Side-chain swaps in a minibinder against plastocyanin

The target is plastocyanin from green plants: AQIVKLGGDDGSLAFVPSKISVAAGEAIEFVNNAGFPHNIVFDEDAVPAGVDADAISYDDYLNSKGETVVRKLSTPGVYGVYCEPHAGAGMKMTITVQ

The starting binder is: QNNYKEKIKILQYINYLIFTLFPFMGGYLYPKNGFKPFSGMSKRKIEKAGRRFEKQMRKELEKHPVFSEEEIEEEIEEYRRFRREFMREWERRN

Modelled complex:
């Protein structure tokens, strides 16, 4: 499984790492780490054709260290992801599936 | 010393979250390093973010028995008014 921290250990408002490559169906574990609240929004304008970004998003706020959200992405391609409350701070990442 | 001091603390936290989501920078909307939040972000995406926050705000208020359902609806409506003002100003600038 690929692990992605929501918020850096230094409190930075970032996905860590901010770019990953995974195999289709590989588990991605988003772990709430620092600088909360966070959520995980897949950008509907930056997902592969046919992917329902809202369906794979986790739009609820994560407010506690250690909260974990797991996603598995089956459609190959490039996915844009951002943290909605910290979008203004540039908190976003890119996931390349296969 | 009663329930309204507790209410004020909770509402201050809610206001903090609102301004985290919808920052009004003192005349400057973009980070100094040249990065633009959500490059190409549409009105639709911003409005969707606002609706998602409304759900979170309601959940947070509902955790606290000091708020009646009527009081929660009043707070949600005040947030909706703020969101409409934000979108009007955002549209004026963009």
């Amino acid at each position: 499984a690929q692990i992605v921290k929501l918020g850096g250990d230094d409190g930075s408002l970032a996905f860590v790492p901010s770019k990953i490559s995974v195999a289709a169906g590989e588990a991605i574990e988003f772990v709430n780490n620092a600088g909360f609240p966070h959520n995980i929004v897949f950008d509907e304008d930056a997902v592969p054709a046919g992917v329902d970004a809202d369906a794979i998003s986790y739009d609820d706020y994560l407010n506690s260290k250690g909260e974990t959200v797991v996603r598995k992405l089956s459609t190959p391609g490039v996915y844009g992801v951002y943290c909605e409350p910290h979008a203004g701070a540039g908190m976003k990442m890119t996931i390349t599936v296969q | 010393q009663n329930n309204y001091k507790e209410k004020i603390k909770i509402l201050q936290y809610i206001n903090y979250l609102i301004f985290t989501l919808f920052p009004f920078m003192g005349g400057y909307l973009y980070p100094k390093n040249g990065f633009k939040p959500f490059s190409g972000m549409s009105k639709r995406k911003i409005e969707k973010a606002g609706r998602r926050f409304e759900k979170q705000m309601r959940k947070e208020l509902e955790k606290h028995p000091v708020f009646s359902e009527e009081e929660i609806e009043e707070e949600i409506e005040e947030y909706r008014r703020f969101r409409r003002e934000f979108m009007r100003e955002w549209e004026r600038r963009n």

Nothing here is measured: every structure and outcome is a computed prediction.

Round 1. Q: In the binder, L21 grazes target Y61, E84 and P85, F38 has no stable partner, and K48 forms salt bridges with target E44 and D54. Say we engineer in L21A/F38V/K48M. Gain, loss, or no real change in predicted binding? A: Loss, so the starting design remains the current lead. Binder A21 rests on target P85 with a backbone hydrogen bond, while V38 and M48 only brush target G88 and E84, respectively. Losing the lysine's salt bridges is a plausible cause.

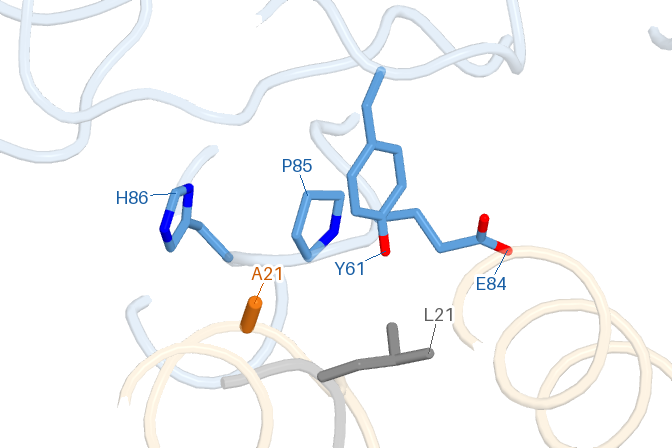
L21A beside target Y61, E84, P85 and H86, with the old side chain gray, the new one orange and target residues blue. Dashes in these pictures mark polar contacts in a single prediction; the discussion ignores those that don't recur across predictions.

Round 2. Q: Binder R44 pairs with target E44, K48 with target E44 and D54, and R52 with target D54, D59 and E84. Does R44V/K48L/R52W strengthen or weaken the modelled complex? A: Weakens it greatly. The variant cannot be placed reliably, so its contacts are unknown. Three hydrophobic side chains probably leave this acidic patch without the positive partners it favors.

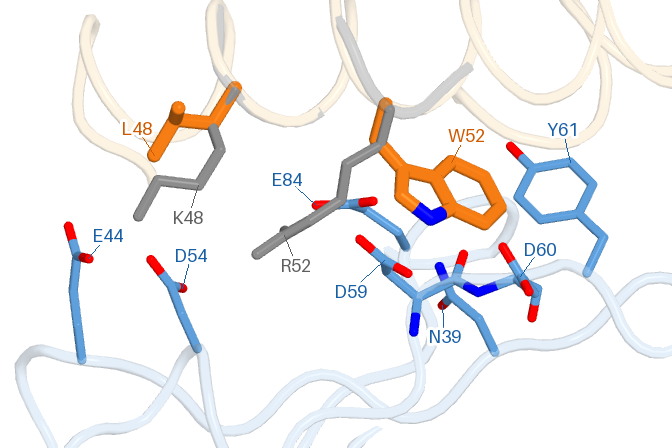
R52W and K48L overlaid on the earlier pose, near target E44, D54, D59 and E84.

Round 3. Q: Binder L21 skims target Y61, E84 and P85, F38 holds no lasting contact, and K59 pairs with target D60. Would L21Y/F38R/K59E be expected to help or hurt the interaction? A: Hurt. No dependable arrangement of the two proteins emerges. One suspect is the charge reversal, which would set a glutamate against target D60.

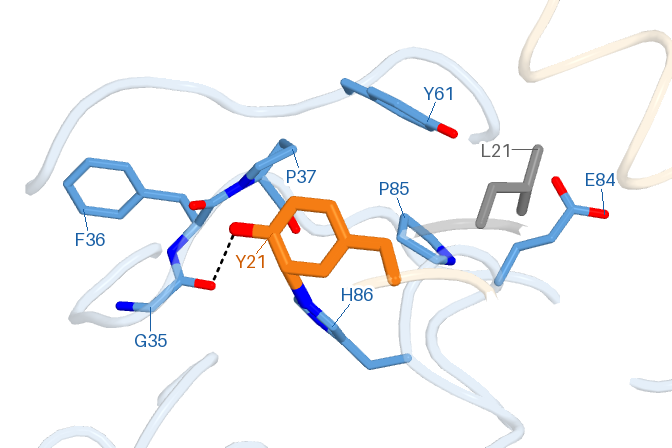
L21Y near target F36, P37, Y61, E84 and P85.

Round 4. Q: Binder L21 lightly touches target Y61, E84 and P85, and F53 lies against target Y61. What happens to predicted binding when the binder carries L21R/F53H? A: It deteriorates sharply, and the binder's placement is uncertain. Both swaps put polar groups near target Y61, where hydrophobic contact may be useful, but their effects cannot be separated.

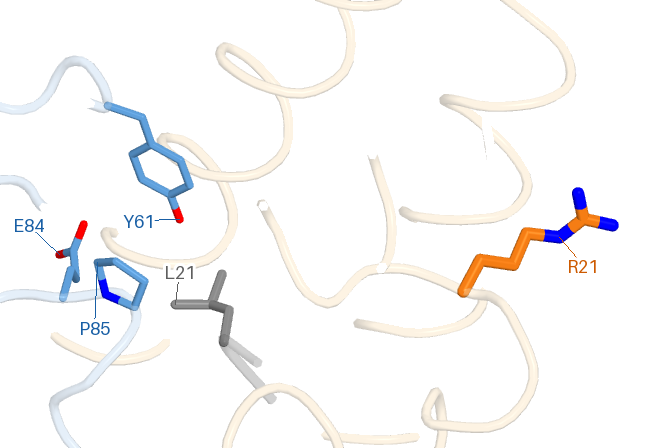
L21R overlaid on the earlier pose, with target Y61, E84 and P85.

Round 5. Q: Binder R44 pairs with target E44, R52 bridges target D54, D59 and E84, and Q56 hydrogen-bonds to target D60 and the Y61 backbone. Say we introduce R44L/R52K/Q56N. Gain, loss, or no real change in computed binding? A: Loss. The model offers no trustworthy contacts. Leucine gives up a positive charge, and lysine may be less able than arginine to span several carboxylates.

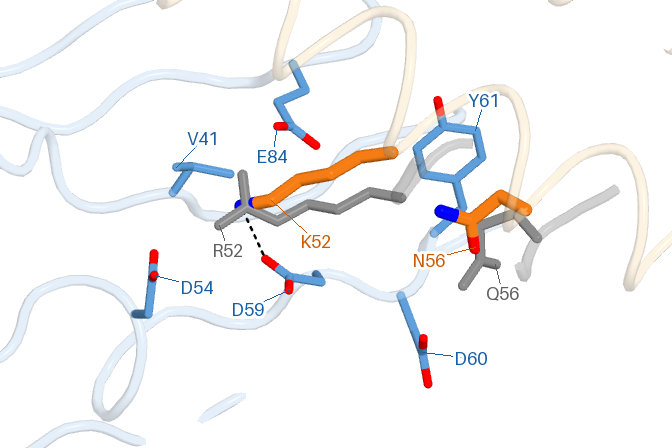
R52K and Q56N with target D54, D59, D60, Y61 and E84.

Round 6. Q: Binder P37 and F38 have no regular partners, while F53 leans on target Y61. Does P37T/F38Y/F53R strengthen or weaken the predicted complex? A: Does neither, and the swaps are not kept. The binder shifts: its T37 makes a backbone hydrogen bond with target G88, R53 hydrogen-bonds to target Y61, and Y38 stays free. These gains may be offset as binder R52 loses target D54 and binder Q56 loses its bond to the target Y61 backbone.

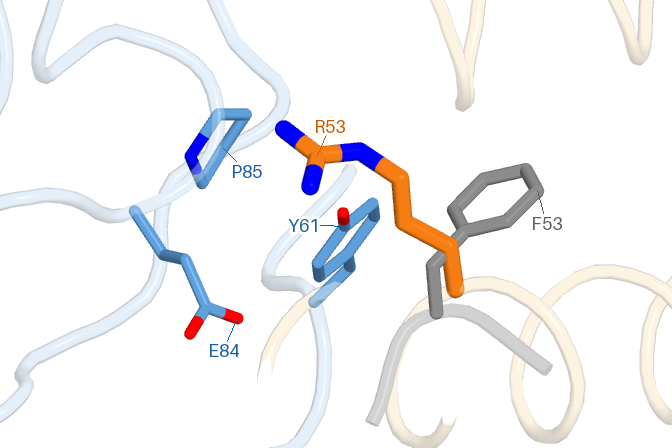
F53R beside target Y61, E84 and P85.

Round 7. Q: Binder F19 and P37 make no consistent contact, and R52 forms salt bridges with target D54, D59 and E84. Would F19Y/P37E/R52H help or hurt the modelled interaction? A: Help, and this becomes the current lead. Binder H52 nestles against target D59 and E84 and hydrogen-bonds to both, while binder M41 settles on target A87. Neither Y19 nor E37 of the binder finds a steady partner. The compact polar ring may fit between the two acids better than arginine, though the other swaps could contribute.

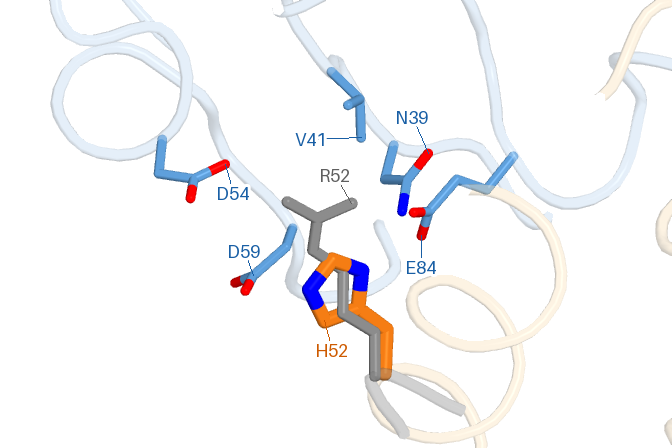
R52H among target N39, V41, D54, D59 and E84.

Round 8. Q: Binder R44 now pairs with target E44 and D45, K48 pairs with target E44 and D54, and H52 bonds to target D59 and E84. What happens to computed binding with R44H/K48E/H52Y? A: It falls steeply, with no reliable bound structure. Glutamate would probably repel the target's acids, histidine is a poor substitute for arginine's charge, and tyrosine may be too large for its site.

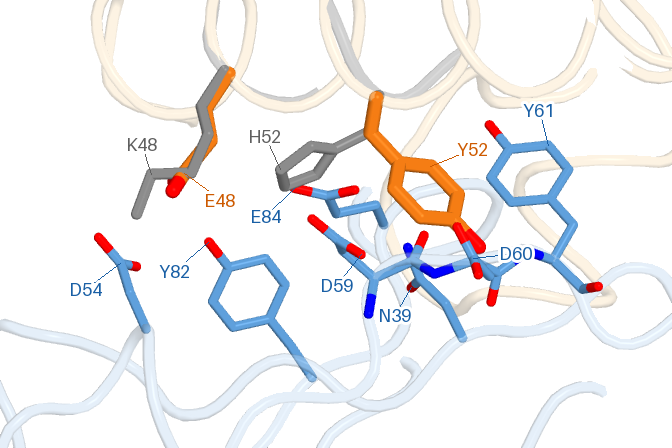
H52Y and K48E overlaid on the earlier pose, near target D54, D59, Y82 and E84.

Round 9. Q: Binder F24, in a loop, rests on target H86 and A89, and K45 bridges target D43 and D45. Say we build in F24Y/K45T. Gain, loss, or no real change in predicted binding? A: Loss. Binder Y24 has no stable contact, and T45 lies against target Y82. Binder T20 and L21 gain packing on target P85 and E84, respectively, apparently too little to replace the ring contacts and salt bridges.

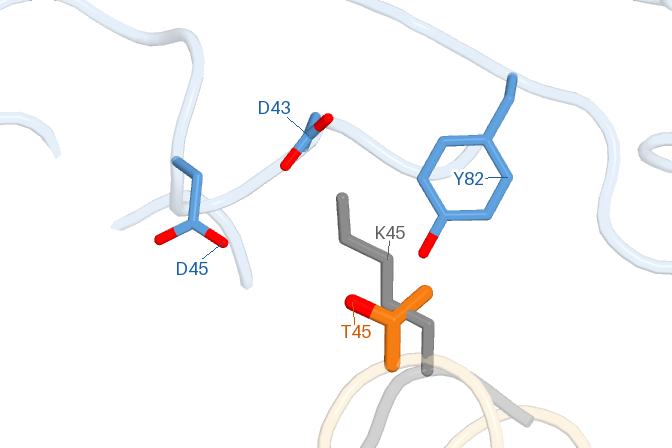
K45T with target D43, D45 and Y82.

Round 10. Q: In the current lead, L17 in helix 1 lacks a steady partner, while Q56 lies against target D60 and Y61, hydrogen-bonding to both. Does L17V/Q56N strengthen or weaken the modelled complex? A: Strengthens it, and both swaps carry forward. Binder V17 meets target P37 and Y61, and N56 keeps the packing while bonding to the backbone of target D59 and Y61. Binder Y13, T20 and L21 gain contacts with target P37, P85 and E84, respectively, though binder M41 leaves target A87. The shorter side chains may let the helices sit closer.

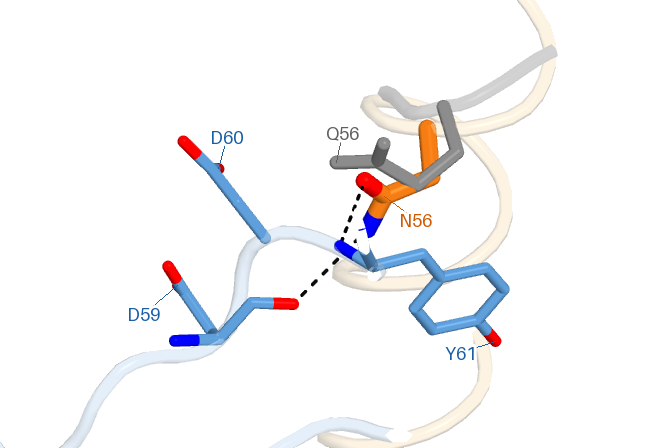
Q56N beside target D59, D60 and Y61.

Round 11. Q: Binder G40, in helix 2, has no lasting contact, and H52 hydrogen-bonds to target D59 and E84. Would G40P/H52R help or hurt the predicted interaction? A: Hurt. Binder R52 regains salt bridges to target D54, D59 and E84, and P40 stays unengaged, so the contacts do not explain the drop. Histidine may simply fit better, or proline may distort the helix.

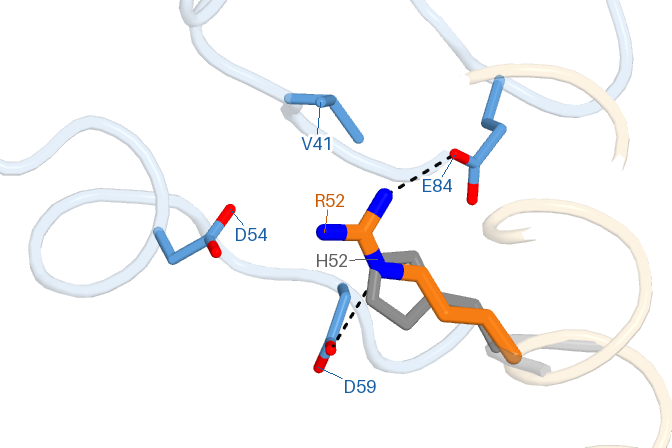
H52R with target V41, D54, D59 and E84.

Round 12. Q: Binder M41, in a loop, grazes target Y82 and A87, while H52 holds target D59 and E84. What happens to modelled binding when the binder carries M41I/H52A? A: It deteriorates badly. Binder I41 only skims target A87 and G88, and A52 hardly reaches target Y61 and E84. Binder K48 trades target E44 and D54 for E84, and binder K55 loses target D59. Removing the ring probably leaves a gap that unsettles the nearby charge pairs.

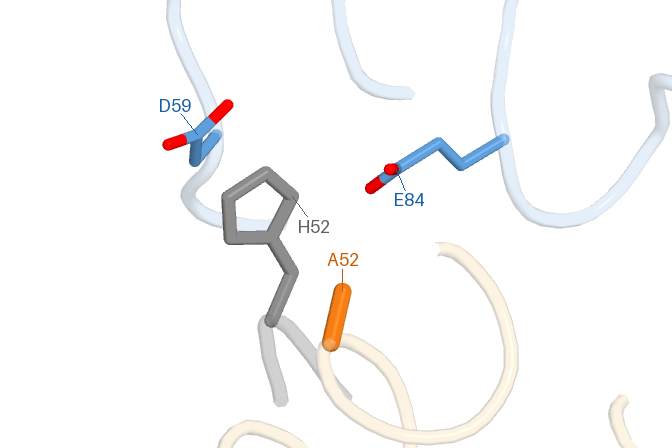
H52A with target D59 and E84.

Round 13. Q: Binder H52 both touches and hydrogen-bonds to target D59 and E84, and K59 pairs with target D60. Say we make H52L/K59R. Gain, loss, or no real change in expected binding? A: A large loss. Binder R59 keeps the salt bridge, and L52 touches both acids but cannot hydrogen-bond to them. Binder M41 regains target A87, but V17, T20 and K55 lose links to target Y61, P85 and D59, respectively. Covering carboxylates without a polar partner is probably costly.

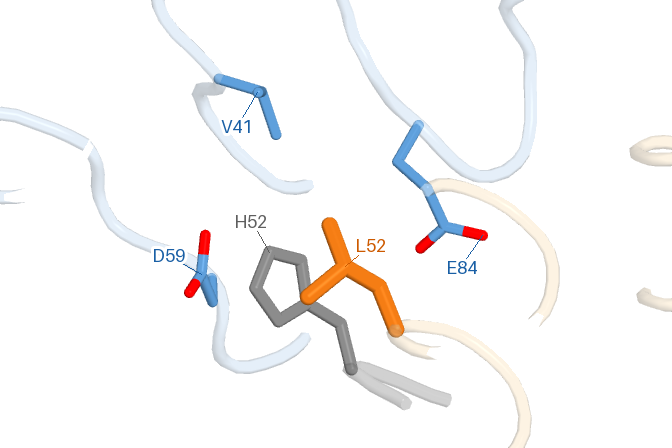
H52L beside target V41, D59 and E84.

Round 14. Q: Binder F38 has no firm contact, and K45 pairs with target D43 and D45. Does F38I/K45L strengthen or weaken the computed complex? A: Weakens it. Binder I38 and E37 rest on target G88, L45 lies against target E44, and Y16 hydrogen-bonds to target H86. As with K45T, added contacts seem not to make up for the lysine's salt bridges.

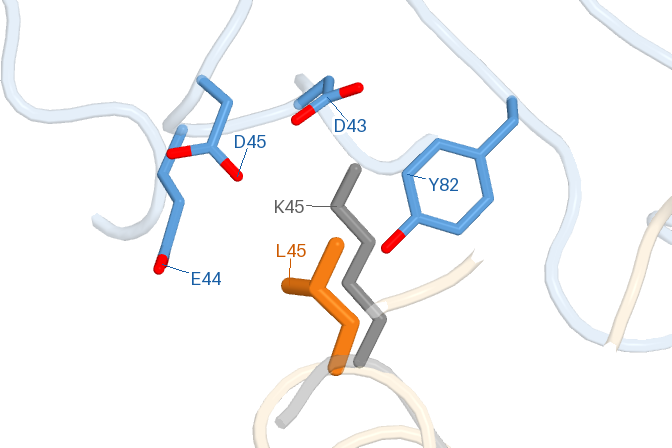
K45L near target D43, E44, D45 and Y82.

Round 15. Q: Binder N33 is a loop residue without a stable partner, R44 pairs with target E44, and F53 sits against target Y61. Would N33K/R44K/F53Y help or hurt the modelled interaction? A: Hurt. Contacts at all three positions are unchanged and offer no explanation. The cost may lie in helix 1, where binder L21 gains target P37, but Y13, V17 and T20 lose links to target P37, Y61 and P85, respectively.

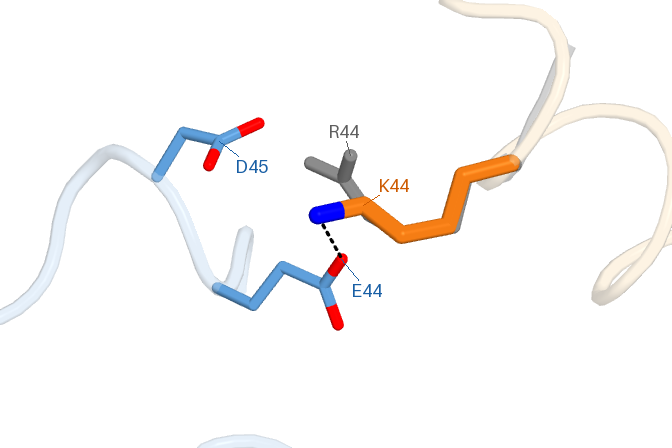
R44K with target E44 and D45.

Round 16. Q: Binder F38 makes no regular contact, A49 tucks against target E84, and H52 bonds to target D59 and E84. What happens to predicted binding with F38T/A49M/H52K? A: It deteriorates severely, and the variant has no convincing placement. Methionine may crowd target E84, while a flexible lysine may fail to reproduce histidine's fit.

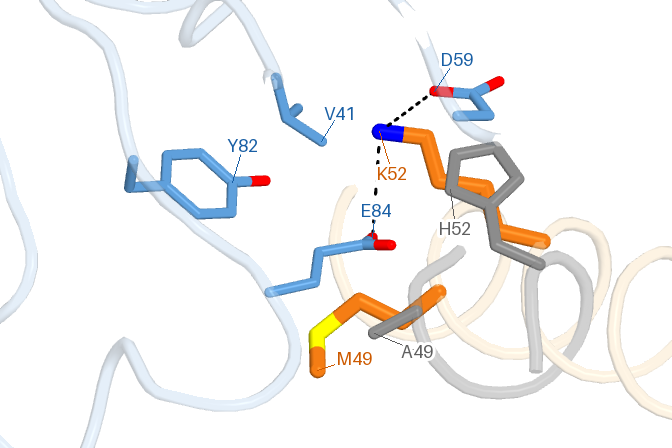
H52K and A49M among target V41, D59, Y82 and E84.

Round 17. Q: Binder G40 has no steady partner, and R44 lies along target E44 in a salt bridge. Say we engineer in G40K/R44K. Gain, loss, or no real change in computed binding? A: Gain, making this the current lead. Binder K44 keeps the salt bridge, though K40 sits near the like charge of target K92 and binder K45 loses target D45. Binder F35 now rests on target G88 and A89, and E37 makes a backbone hydrogen bond with target G88. Replacing glycine may steady helix 2 and favor these contacts, but neither swap is tested alone.

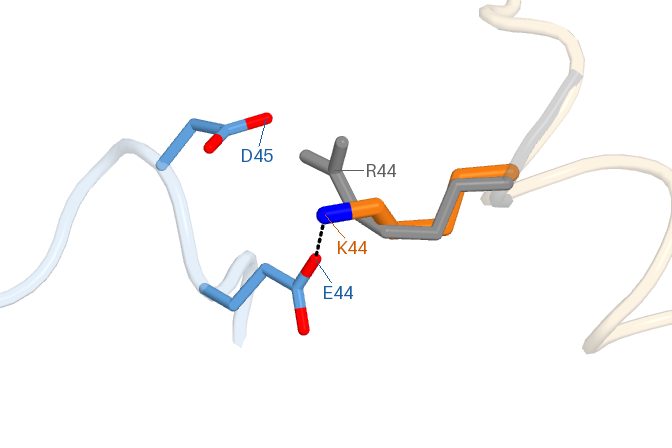
R44K beside target E44 and D45.

Round 18. Q: Binder L29, in a loop, and E74, in helix 4, have no consistent contact with the target. Does L29G/E74R strengthen or weaken the predicted complex? A: Strengthens it, and both swaps are kept. Neither new residue engages the target, so contacts do not explain the gain. A more positive net charge or a more accommodating loop might be responsible.

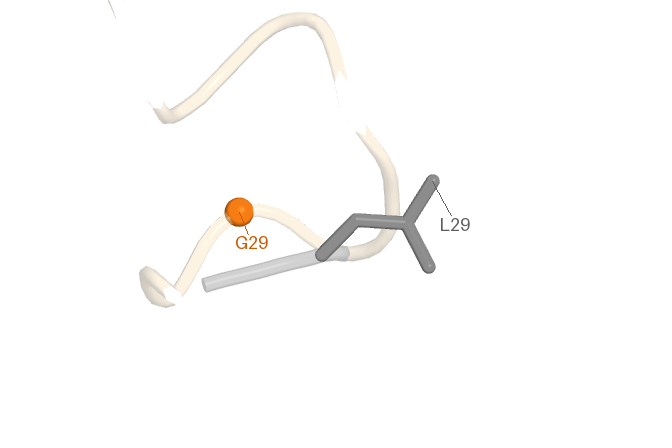
L29G with the old binder overlaid on the new pose, and no target residue near enough to draw.

The best design comes from round 18 and carries L17V/F19Y/L29G/P37E/G40K/R44K/R52H/Q56N/E74R. It is predicted to bind far better than the start, with a confidently modelled interface.

Its sequence is: QNNYKEKIKILQYINYVIYTLFPFMGGYGYPKNGFKEFSKMSKKKIEKAGRHFEKNMRKELEKHPVFSEEEIEREIEEYRRFRREFMREWERRN

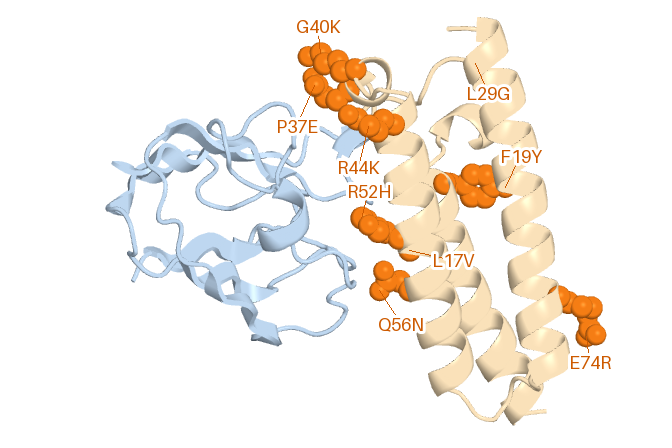
The whole final complex, with the target pale blue, the binder pale orange and side chains that differ from the start as orange spheres.

The predictions favor a row of positive side chains along binder helix 3, facing the target's acids: K44 to target E44, K45 to target D43, K48 to target E44 and D54, K55 to target D59 and D60, and K59 to target D60. Within that row they prefer compact hydrogen bonders, with H52 between target D59 and E84 and N56 on the backbone of target D59 and Y61. Binder A49 supplies a small side chain against target E84, and F53 an aromatic ring against target Y61.

Beside this charged patch, the favored design fits binder Y13, V17 and L21 against the surface formed by target P37, Y61, E84 and P85. Binder Y13, Y16 and T20 add hydrogen bonds to target N63, H86 and the P85 backbone, respectively. Binder F35, K36, E37 and M41 cover target A87 to G90, with binder E37 also pairing with target K92.

Because swaps always come in groups, single-position preferences remain inferences. Still, every variant that removes the positive charge at binder position 44, 45, 48 or 59, replaces binder L21, or gives up binder H52 is predicted to bind worse. Above all, the predictions argue against facing this acidic patch with hydrophobic or negative side chains in place of its charged and hydrogen-bonding partners.